Researcher: A leucine on a strand lies at the heart of this site, on a GAF domain-containing protein from Eisenbacteria bacterium.

The target is: MASVAAVLYDRMDDVSFCGFYRVTEPDELVIGPYQGPVGCLRIAFGRGVCGAAAKETRSVLVPDVHAFPGHIACDASSRSELVVPVISGDGTLLAVLDLDSRSPARFDEHDQTELEALLRQVFS

The starting nanobody, numbered sequentially, is: QVQLVESGGGLVQTGGSLRLSCAASGRTSSTYYTGWFRQAPGKEREFVSSIWLPNDIPFYANSVKGRFTISRDNAKNTVYLQMNSLKAEDTAVYYCAALESPYFSPFYAEYYDYWGQGTQVTVSS

This is the structural model for those sequences.
Amino acid sequence: MASVAAVLYDRMDDVSFCGFYRVTEPDELVIGPYQGPVGCLRIAFGRGVCGAAAKETRSVLVPDVHAFPGHIACDASSRSELVVPVISGDGTLLAVLDLDSRSPARFDEHDQTELEALLRQVFS
Amino acid sequence: QVQLVESGGGLVQTGGSLRLSCAASGRTSSTYYTGWFRQAPGKEREFVSSIWLPNDIPFYANSVKGRFTISRDNAKNTVYLQMNSLKAEDTAVYYCAALESPYFSPFYAEYYDYWGQGTQVTVSS
Repeated sequence: MASVAAVLYDRMDDVSFCGFYRVTEPDELVIGPYQGPVGCLRIAFGRGVCGAAAKETRSVLVPDVHAFPGHIACDASSRSELVVPVISGDGTLLAVLDLDSRSPARFDEHDQTELEALLRQVFS
Repeated sequence: QVQLVESGGGLVQTGGSLRLSCAASGRTSSTYYTGWFRQAPGKEREFVSSIWLPNDIPFYANSVKGRFTISRDNAKNTVYLQMNSLKAEDTAVYYCAALESPYFSPFYAEYYDYWGQGTQVTVSS
């Protein structure tokens, strides 16, 4: 996790946060390894973008935080976000990977599909 | 319930242009994306473009970036796909779709709730 966060943060332009939120308790995410400013430490399933991704076990794309319904953000400077679930080979949700940008619409189809493929290869 | 009707398909030569229209009716207040997908014979349905409706943020597949433009006429509940510099590989049935969750990614066909019947686009040399 830590190496993946560091590599992605270094390689991806215009990313202000890159971190993992781990499933350590039922229905709760706890901050794991990250790059960028300090964010939320604990996130309940279903709360915010990371919580929605964990509850649905699906990637969540936020094109613009300012136009997103129920805009709950851990970092007030964030304008766009991509959250990708980390699923083990047996289908267990291990974590979510959270990427934030201060630019709107930073993340696209290529970003999402490449990250989903990477996480499957690394954590399966 | 949302109904979607595509129009504007047809036959065009390589390098030509077409504009597809997707007219939405019914209860559209819960729609967060209107997207375009295409399916060529013998291939899987693939993402082309989608628009985030709250403030009109467009998304494109890499294969169409710079050639296709998605836009919206809010007054008519209509989304357009302007297709320029058409190539033979753009030949497919084009489907309009509506996604009713802001939490689901717009890039995967299985997340979309409502679909049009499709319109044929054929690009000949």

Modeller: Every structure and binding effect here is a prediction, not an experimental finding. Each variant is compared with the reference, the best design so far.

Researcher: Binder Pro54 grazes target Ala67, and binder Tyr111 rests against target Arg58. With Pro54 to Ala and Tyr111 to Asp, does binding go down?

Modeller: Yes, predicted binding goes down, and no reliable pose emerges. A possible charge pair with Arg58 apparently cannot compensate for losing both rings.

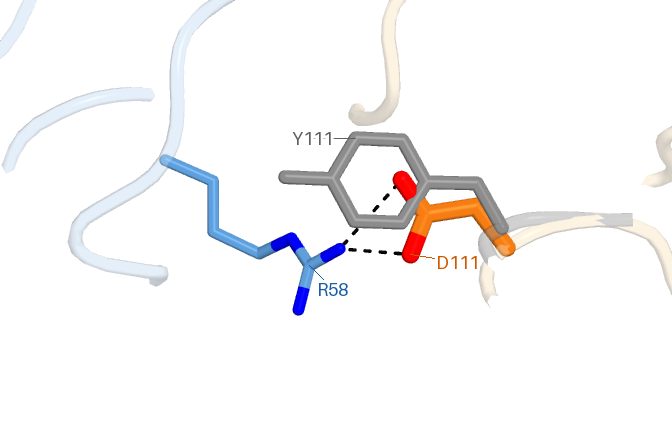
Tyr111 to Asp beside target Arg58, with the old side chain gray, the new orange and target residues blue. Each close-up shows one of several predicted models, with close polar atoms joined by dashes; the text counts only contacts that most of the models share.

Researcher: Would Ile57 to Lys, with Tyr111 to Gln, hurt? Ile57, in CDR2, touches target Pro63 and Ala105.

Modeller: Yes, it's predicted to hurt badly, leaving the pose uncertain. Both substitutions put polar groups where packing may matter.

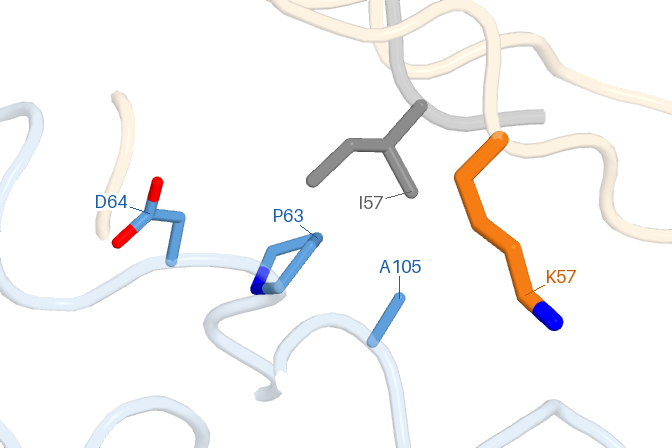
Ile57 to Lys near target Pro63, Asp64 and Ala105.

Researcher: Consider Tyr103 to Met and Tyr108 to Arg, in CDR3. Tyr103 touches target Ala52, Val60 and Phe68; Tyr108 touches target Thr113 and hydrogen-bonds to Glu116. Do they raise, lower or preserve binding?

Modeller: They raise predicted binding, and this becomes the reference. Met103 touches Ala52 and Phe68, while Arg108 forms a salt bridge with Glu116. Backbone hydrogen bonds appear from binder Met103 and Ser105 to target Leu61 and Ser59, respectively. Charge pairing and a closer fit along the strand could both contribute.

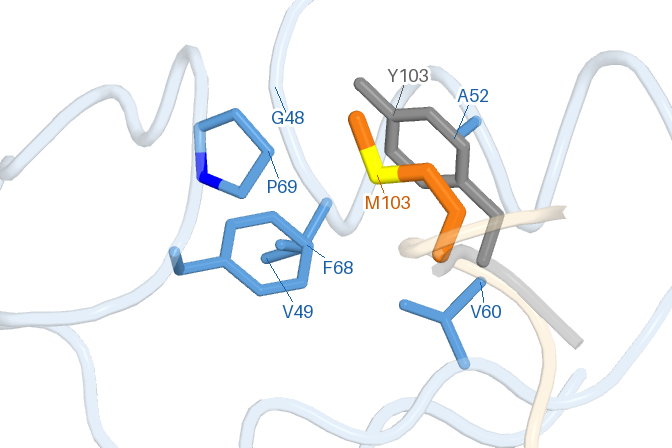
Tyr103 to Met among target Val49, Ala52, Val60 and Phe68.

Researcher: Comment on whether Pro54 to Arg, beside target Ala67, with Phe107 to Leu favours binding. Binder Phe107 contacts target Leu61, Asp108, Glu109 and Gln112.

Modeller: The pair strongly disfavours predicted binding, with no dependable pose. Leucine may not cover the ring's broad footprint, though arginine could share the blame.

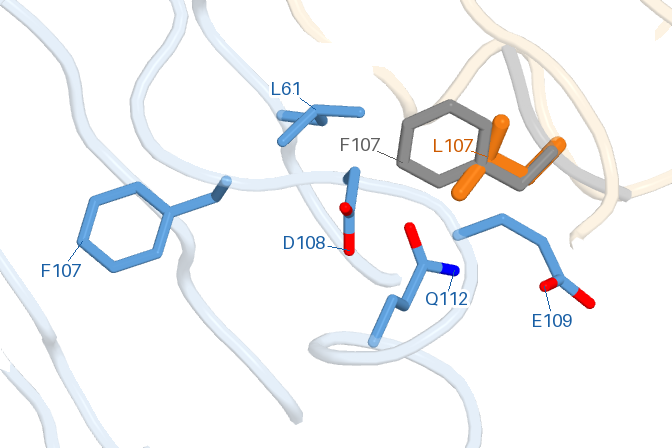
Phe107 to Leu near target Leu61, Asp108, Glu109 and Gln112.

Researcher: After Trp52 to Phe and Phe104 to Leu, does binding drop? Trp52 meets target Pro63 and Phe68; Phe104 meets target Glu56 and Arg58.

Modeller: No, predicted binding goes up instead, and both are carried forward. Those contacts persist, and Phe52 adds target Ala67, although binder Asn62 loses a hydrogen bond to target His110. Smaller hydrophobic groups may fit better.

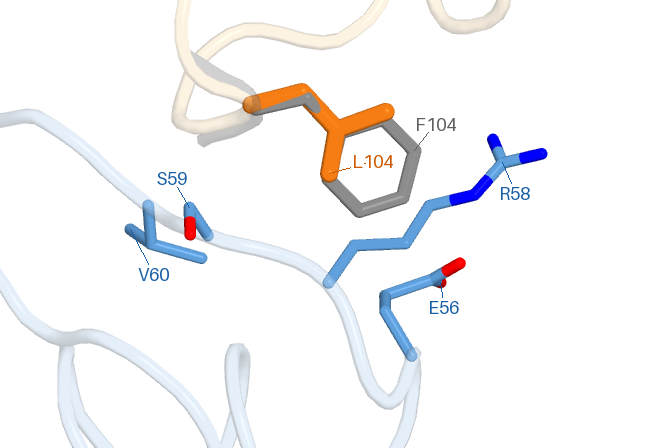
Phe104 to Leu beside target Glu56 and Arg58.

Researcher: Would Tyr33 to Arg and Arg108 to Ala hurt? Tyr33, in CDR1, brushes target Leu61 and Pro63; Arg108 pairs with target Glu116.

Modeller: Yes, they're predicted to hurt. Arg33 hydrogen-bonds to Leu61's backbone, but Ala108 makes no lasting contact. The lost salt bridge probably outweighs the gain.

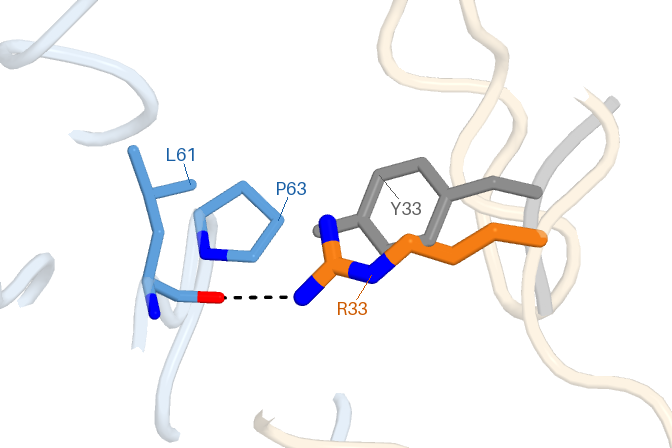
Tyr33 to Arg beside target Leu61 and Pro63.

Researcher: Consider Phe52 to Asp and Phe59 to Gln. Together these CDR2 rings cover target Leu61, Pro63, Ala67 and Phe68. Does binding rise, fall or hold?

Modeller: It's predicted to fall sharply, without a settled pose. Polar side chains likely suit this hydrophobic patch poorly.

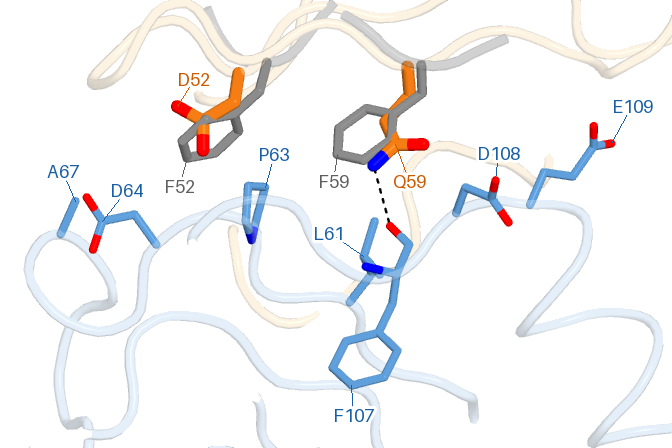
Phe59 to Gln and Phe52 to Asp around target Leu61, Pro63 and Ala67.

Researcher: Comment on Met103 to Leu, Arg108 to Gly and Tyr111 to Arg. On the target, Met103 now touches Val49, Val60 and Phe68, Arg108 pairs with Glu116, and Tyr111 contacts Arg58 and Ser59.

Modeller: They strongly disfavour modelled binding. Leu103 keeps its backbone bond but packs only against Val60, the salt bridge disappears, and Arg111 sits near Arg58. Charge repulsion probably compounds the lost contacts.

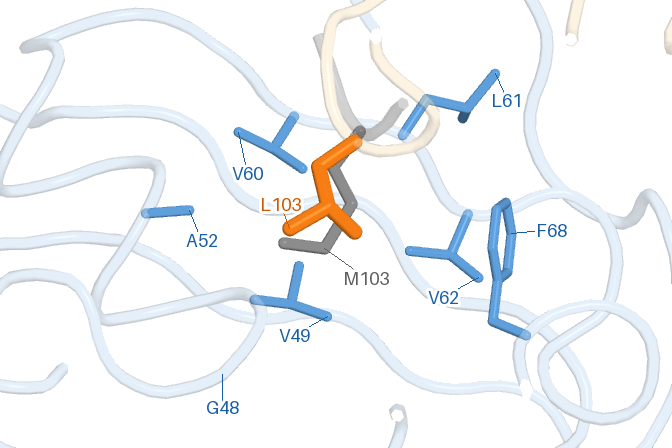
Met103 to Leu among target Val49, Val60, Leu61 and Phe68.

Researcher: Does binding go down with Leu104 to Val and Arg108 to Pro? Leu104 lies against target Glu56 and Arg58, and Arg108 against Glu116.

Modeller: Yes, predicted binding goes down. Val104 only skims the target, Pro108 has no stable contact, and both backbone bonds to the strand vanish. Valine's branching or proline's rigidity may distort the loop.

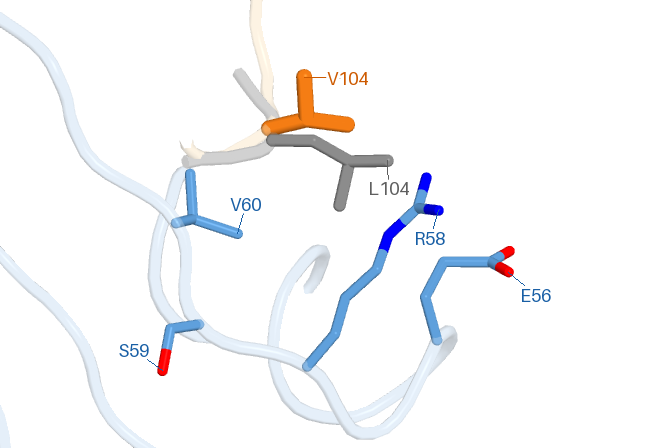
Leu104 to Val near target Glu56, Arg58, Ser59 and Val60.

Researcher: Would Phe59 to Leu and Phe107 to Lys hurt? Both binder rings touch target Leu61.

Modeller: Yes, they're predicted to hurt greatly, and no convincing pose remains. Despite the acidic target residues near the lysine, aromatic packing seems more valuable.

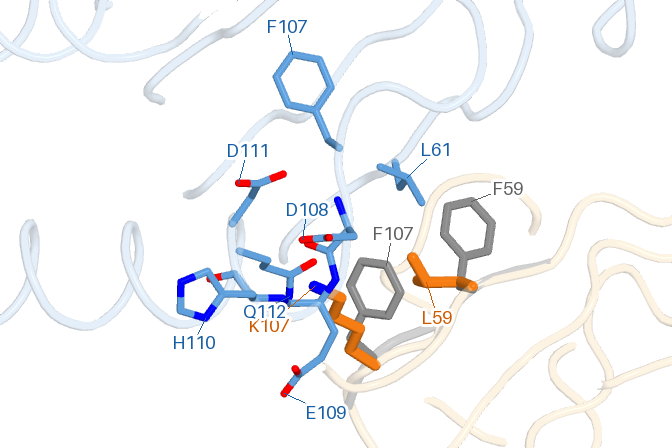
Phe107 to Lys and Phe59 to Leu, laid onto the earlier pose, near target Leu61, Asp108 and Glu109.

Researcher: Consider Phe52 to Leu and Arg108 to Ala, replacing the ring on target Pro63, Ala67 and Phe68 and the partner of Glu116. Is binding raised, lowered or preserved?

Modeller: Greatly lowered in the prediction, with the pose unresolved. The earlier Ala108 variant retains a pose, which suggests the ring matters, though that variant also carries Arg33.

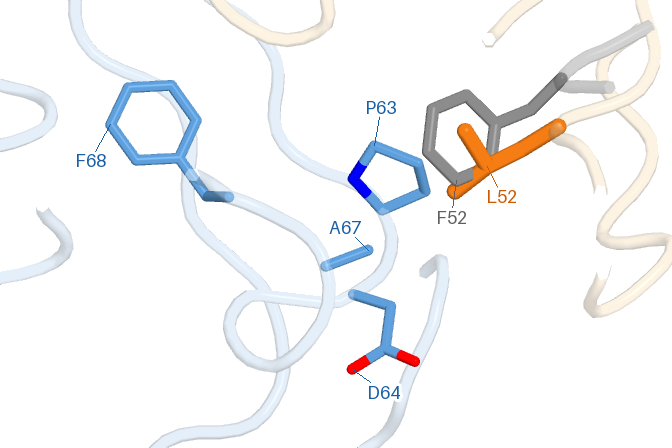
Phe52 to Leu beside target Pro63, Ala67 and Phe68.

Researcher: Comment on Tyr32 to Trp, Asn55 to Leu and Pro58 to Thr. Asn55 hydrogen-bonds to target Asp64; the others lack persistent contacts.

Modeller: They favour predicted binding, and all three join the reference. Trp32 reaches target Phe68, Leu55 lies against target Asp64 and Ala67, and Thr58 makes no lasting contact. Added hydrophobic coverage plausibly helps, but no single substitution can be credited.

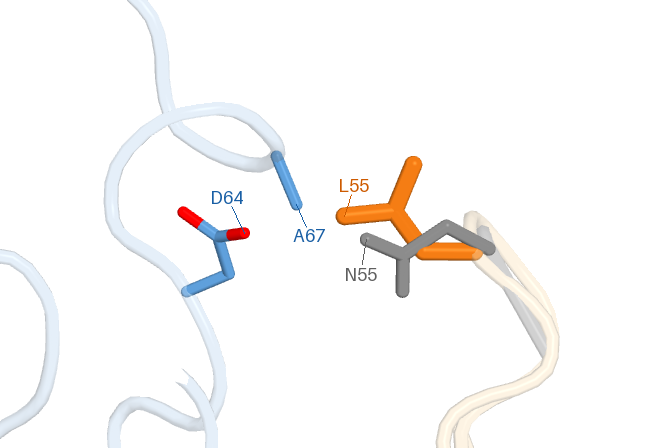
Asn55 to Leu beside target Asp64 and Ala67.

Researcher: After Phe52 to Ile, Leu55 to Arg and Ile57 to Val, does binding drop? Between them, the old residues cover target Pro63, Asp64, Ala67 and Phe68.

Modeller: Yes, predicted binding drops steeply, with no trustworthy pose. Thinner hydrophobic packing may be responsible.

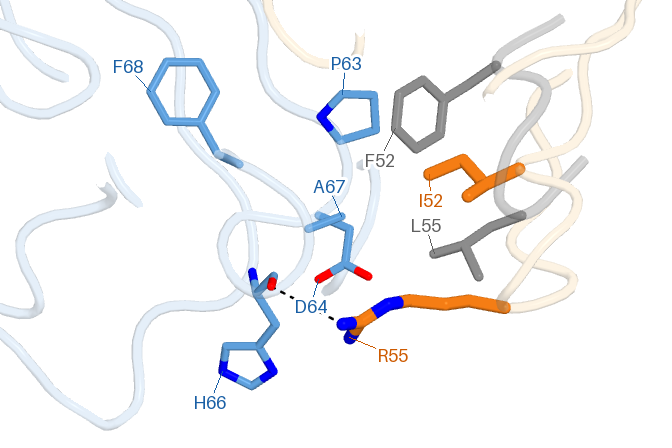
Leu55 to Arg and Phe52 to Ile near target Pro63, Asp64, Ala67 and Phe68.

Researcher: Would Phe52 to Val, Phe59 to Tyr and Ser105 to Met hurt? Both rings touch target Pro63; Ser105 hydrogen-bonds to target Ser59 and Gln112.

Modeller: Yes, they're predicted to hurt severely, leaving the placement unclear. Valine may be too small, or either larger residue may crowd the interface.

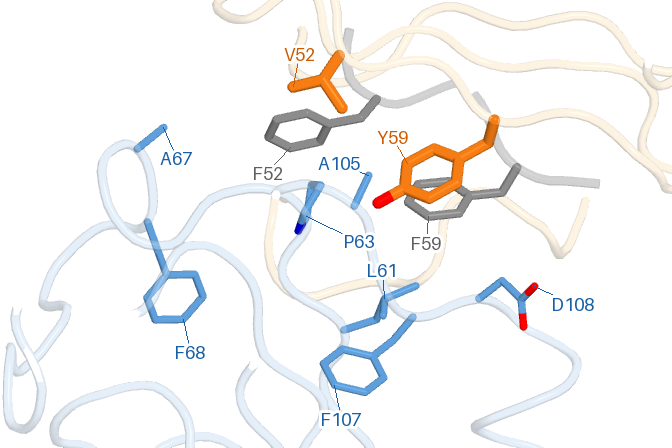
Phe59 to Tyr and Phe52 to Val around target Leu61, Pro63 and Phe68.

Researcher: Consider Phe52 to Tyr and Ser105 to Ile, starting from those same contacts. Do they raise, lower or preserve binding?

Modeller: They lower predicted binding sharply, with no reliable pose to explain why. Tyrosine's added hydroxyl may fit poorly, or the small, polar serine may be needed.

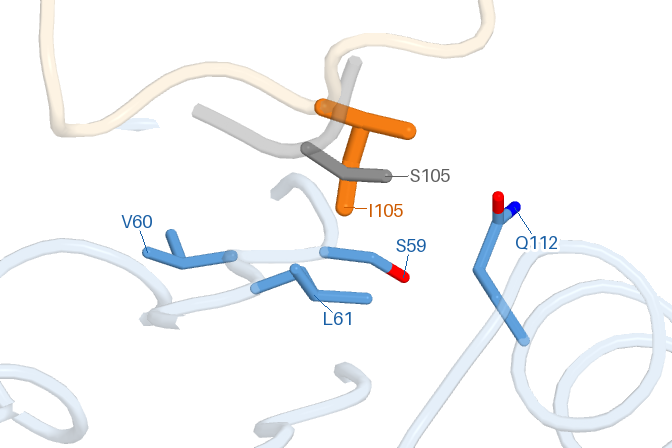
Ser105 to Ile near target Ser59, Leu61 and Gln112.

Researcher: Which design is best overall?

Modeller: The one carrying Trp32, Phe52, Leu55, Thr58, Met103, Leu104 and Arg108. It is predicted to bind far better than the start, with moderate confidence in its interface.

Its sequence is: QVQLVESGGGLVQTGGSLRLSCAASGRTSSTWYTGWFRQAPGKEREFVSSIFLPLDITFYANSVKGRFTISRDNAKNTVYLQMNSLKAEDTAVYYCAALESPMLSPFRAEYYDYWGQGTQVTVSS

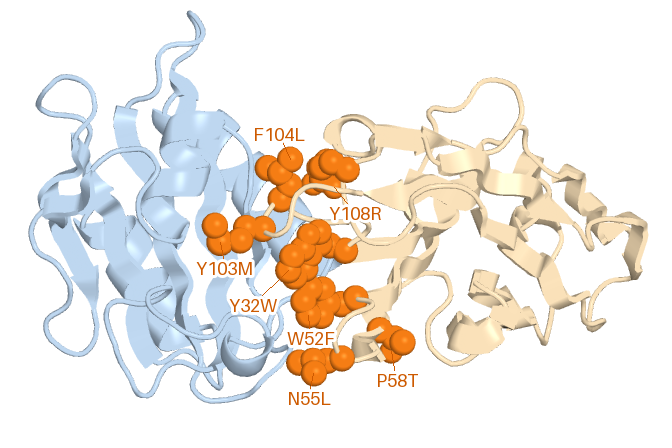
The final complex, with the target pale blue, the binder pale orange and changed side chains as orange spheres.

Researcher: What does this target want from a binder?

Modeller: The predictions favour hydrophobic cover over target Leu61, Pro63, Ala67 and Phe68: phenylalanines at binder positions 52, 59 and 107, supported by Trp32, Leu55 and Ile57. In CDR3, they favour flexible Met103 and small Ser105 bonding to the strand's backbone, Leu104 and Tyr111 against target Arg58, and Arg108 opposite target Glu116.

They disfavour variants that replace those phenylalanines, put charges on the hydrophobic patch, enlarge Ser105, remove Tyr111 or break the salt bridge. Because the substitutions come in groups, each position's preference remains an inference.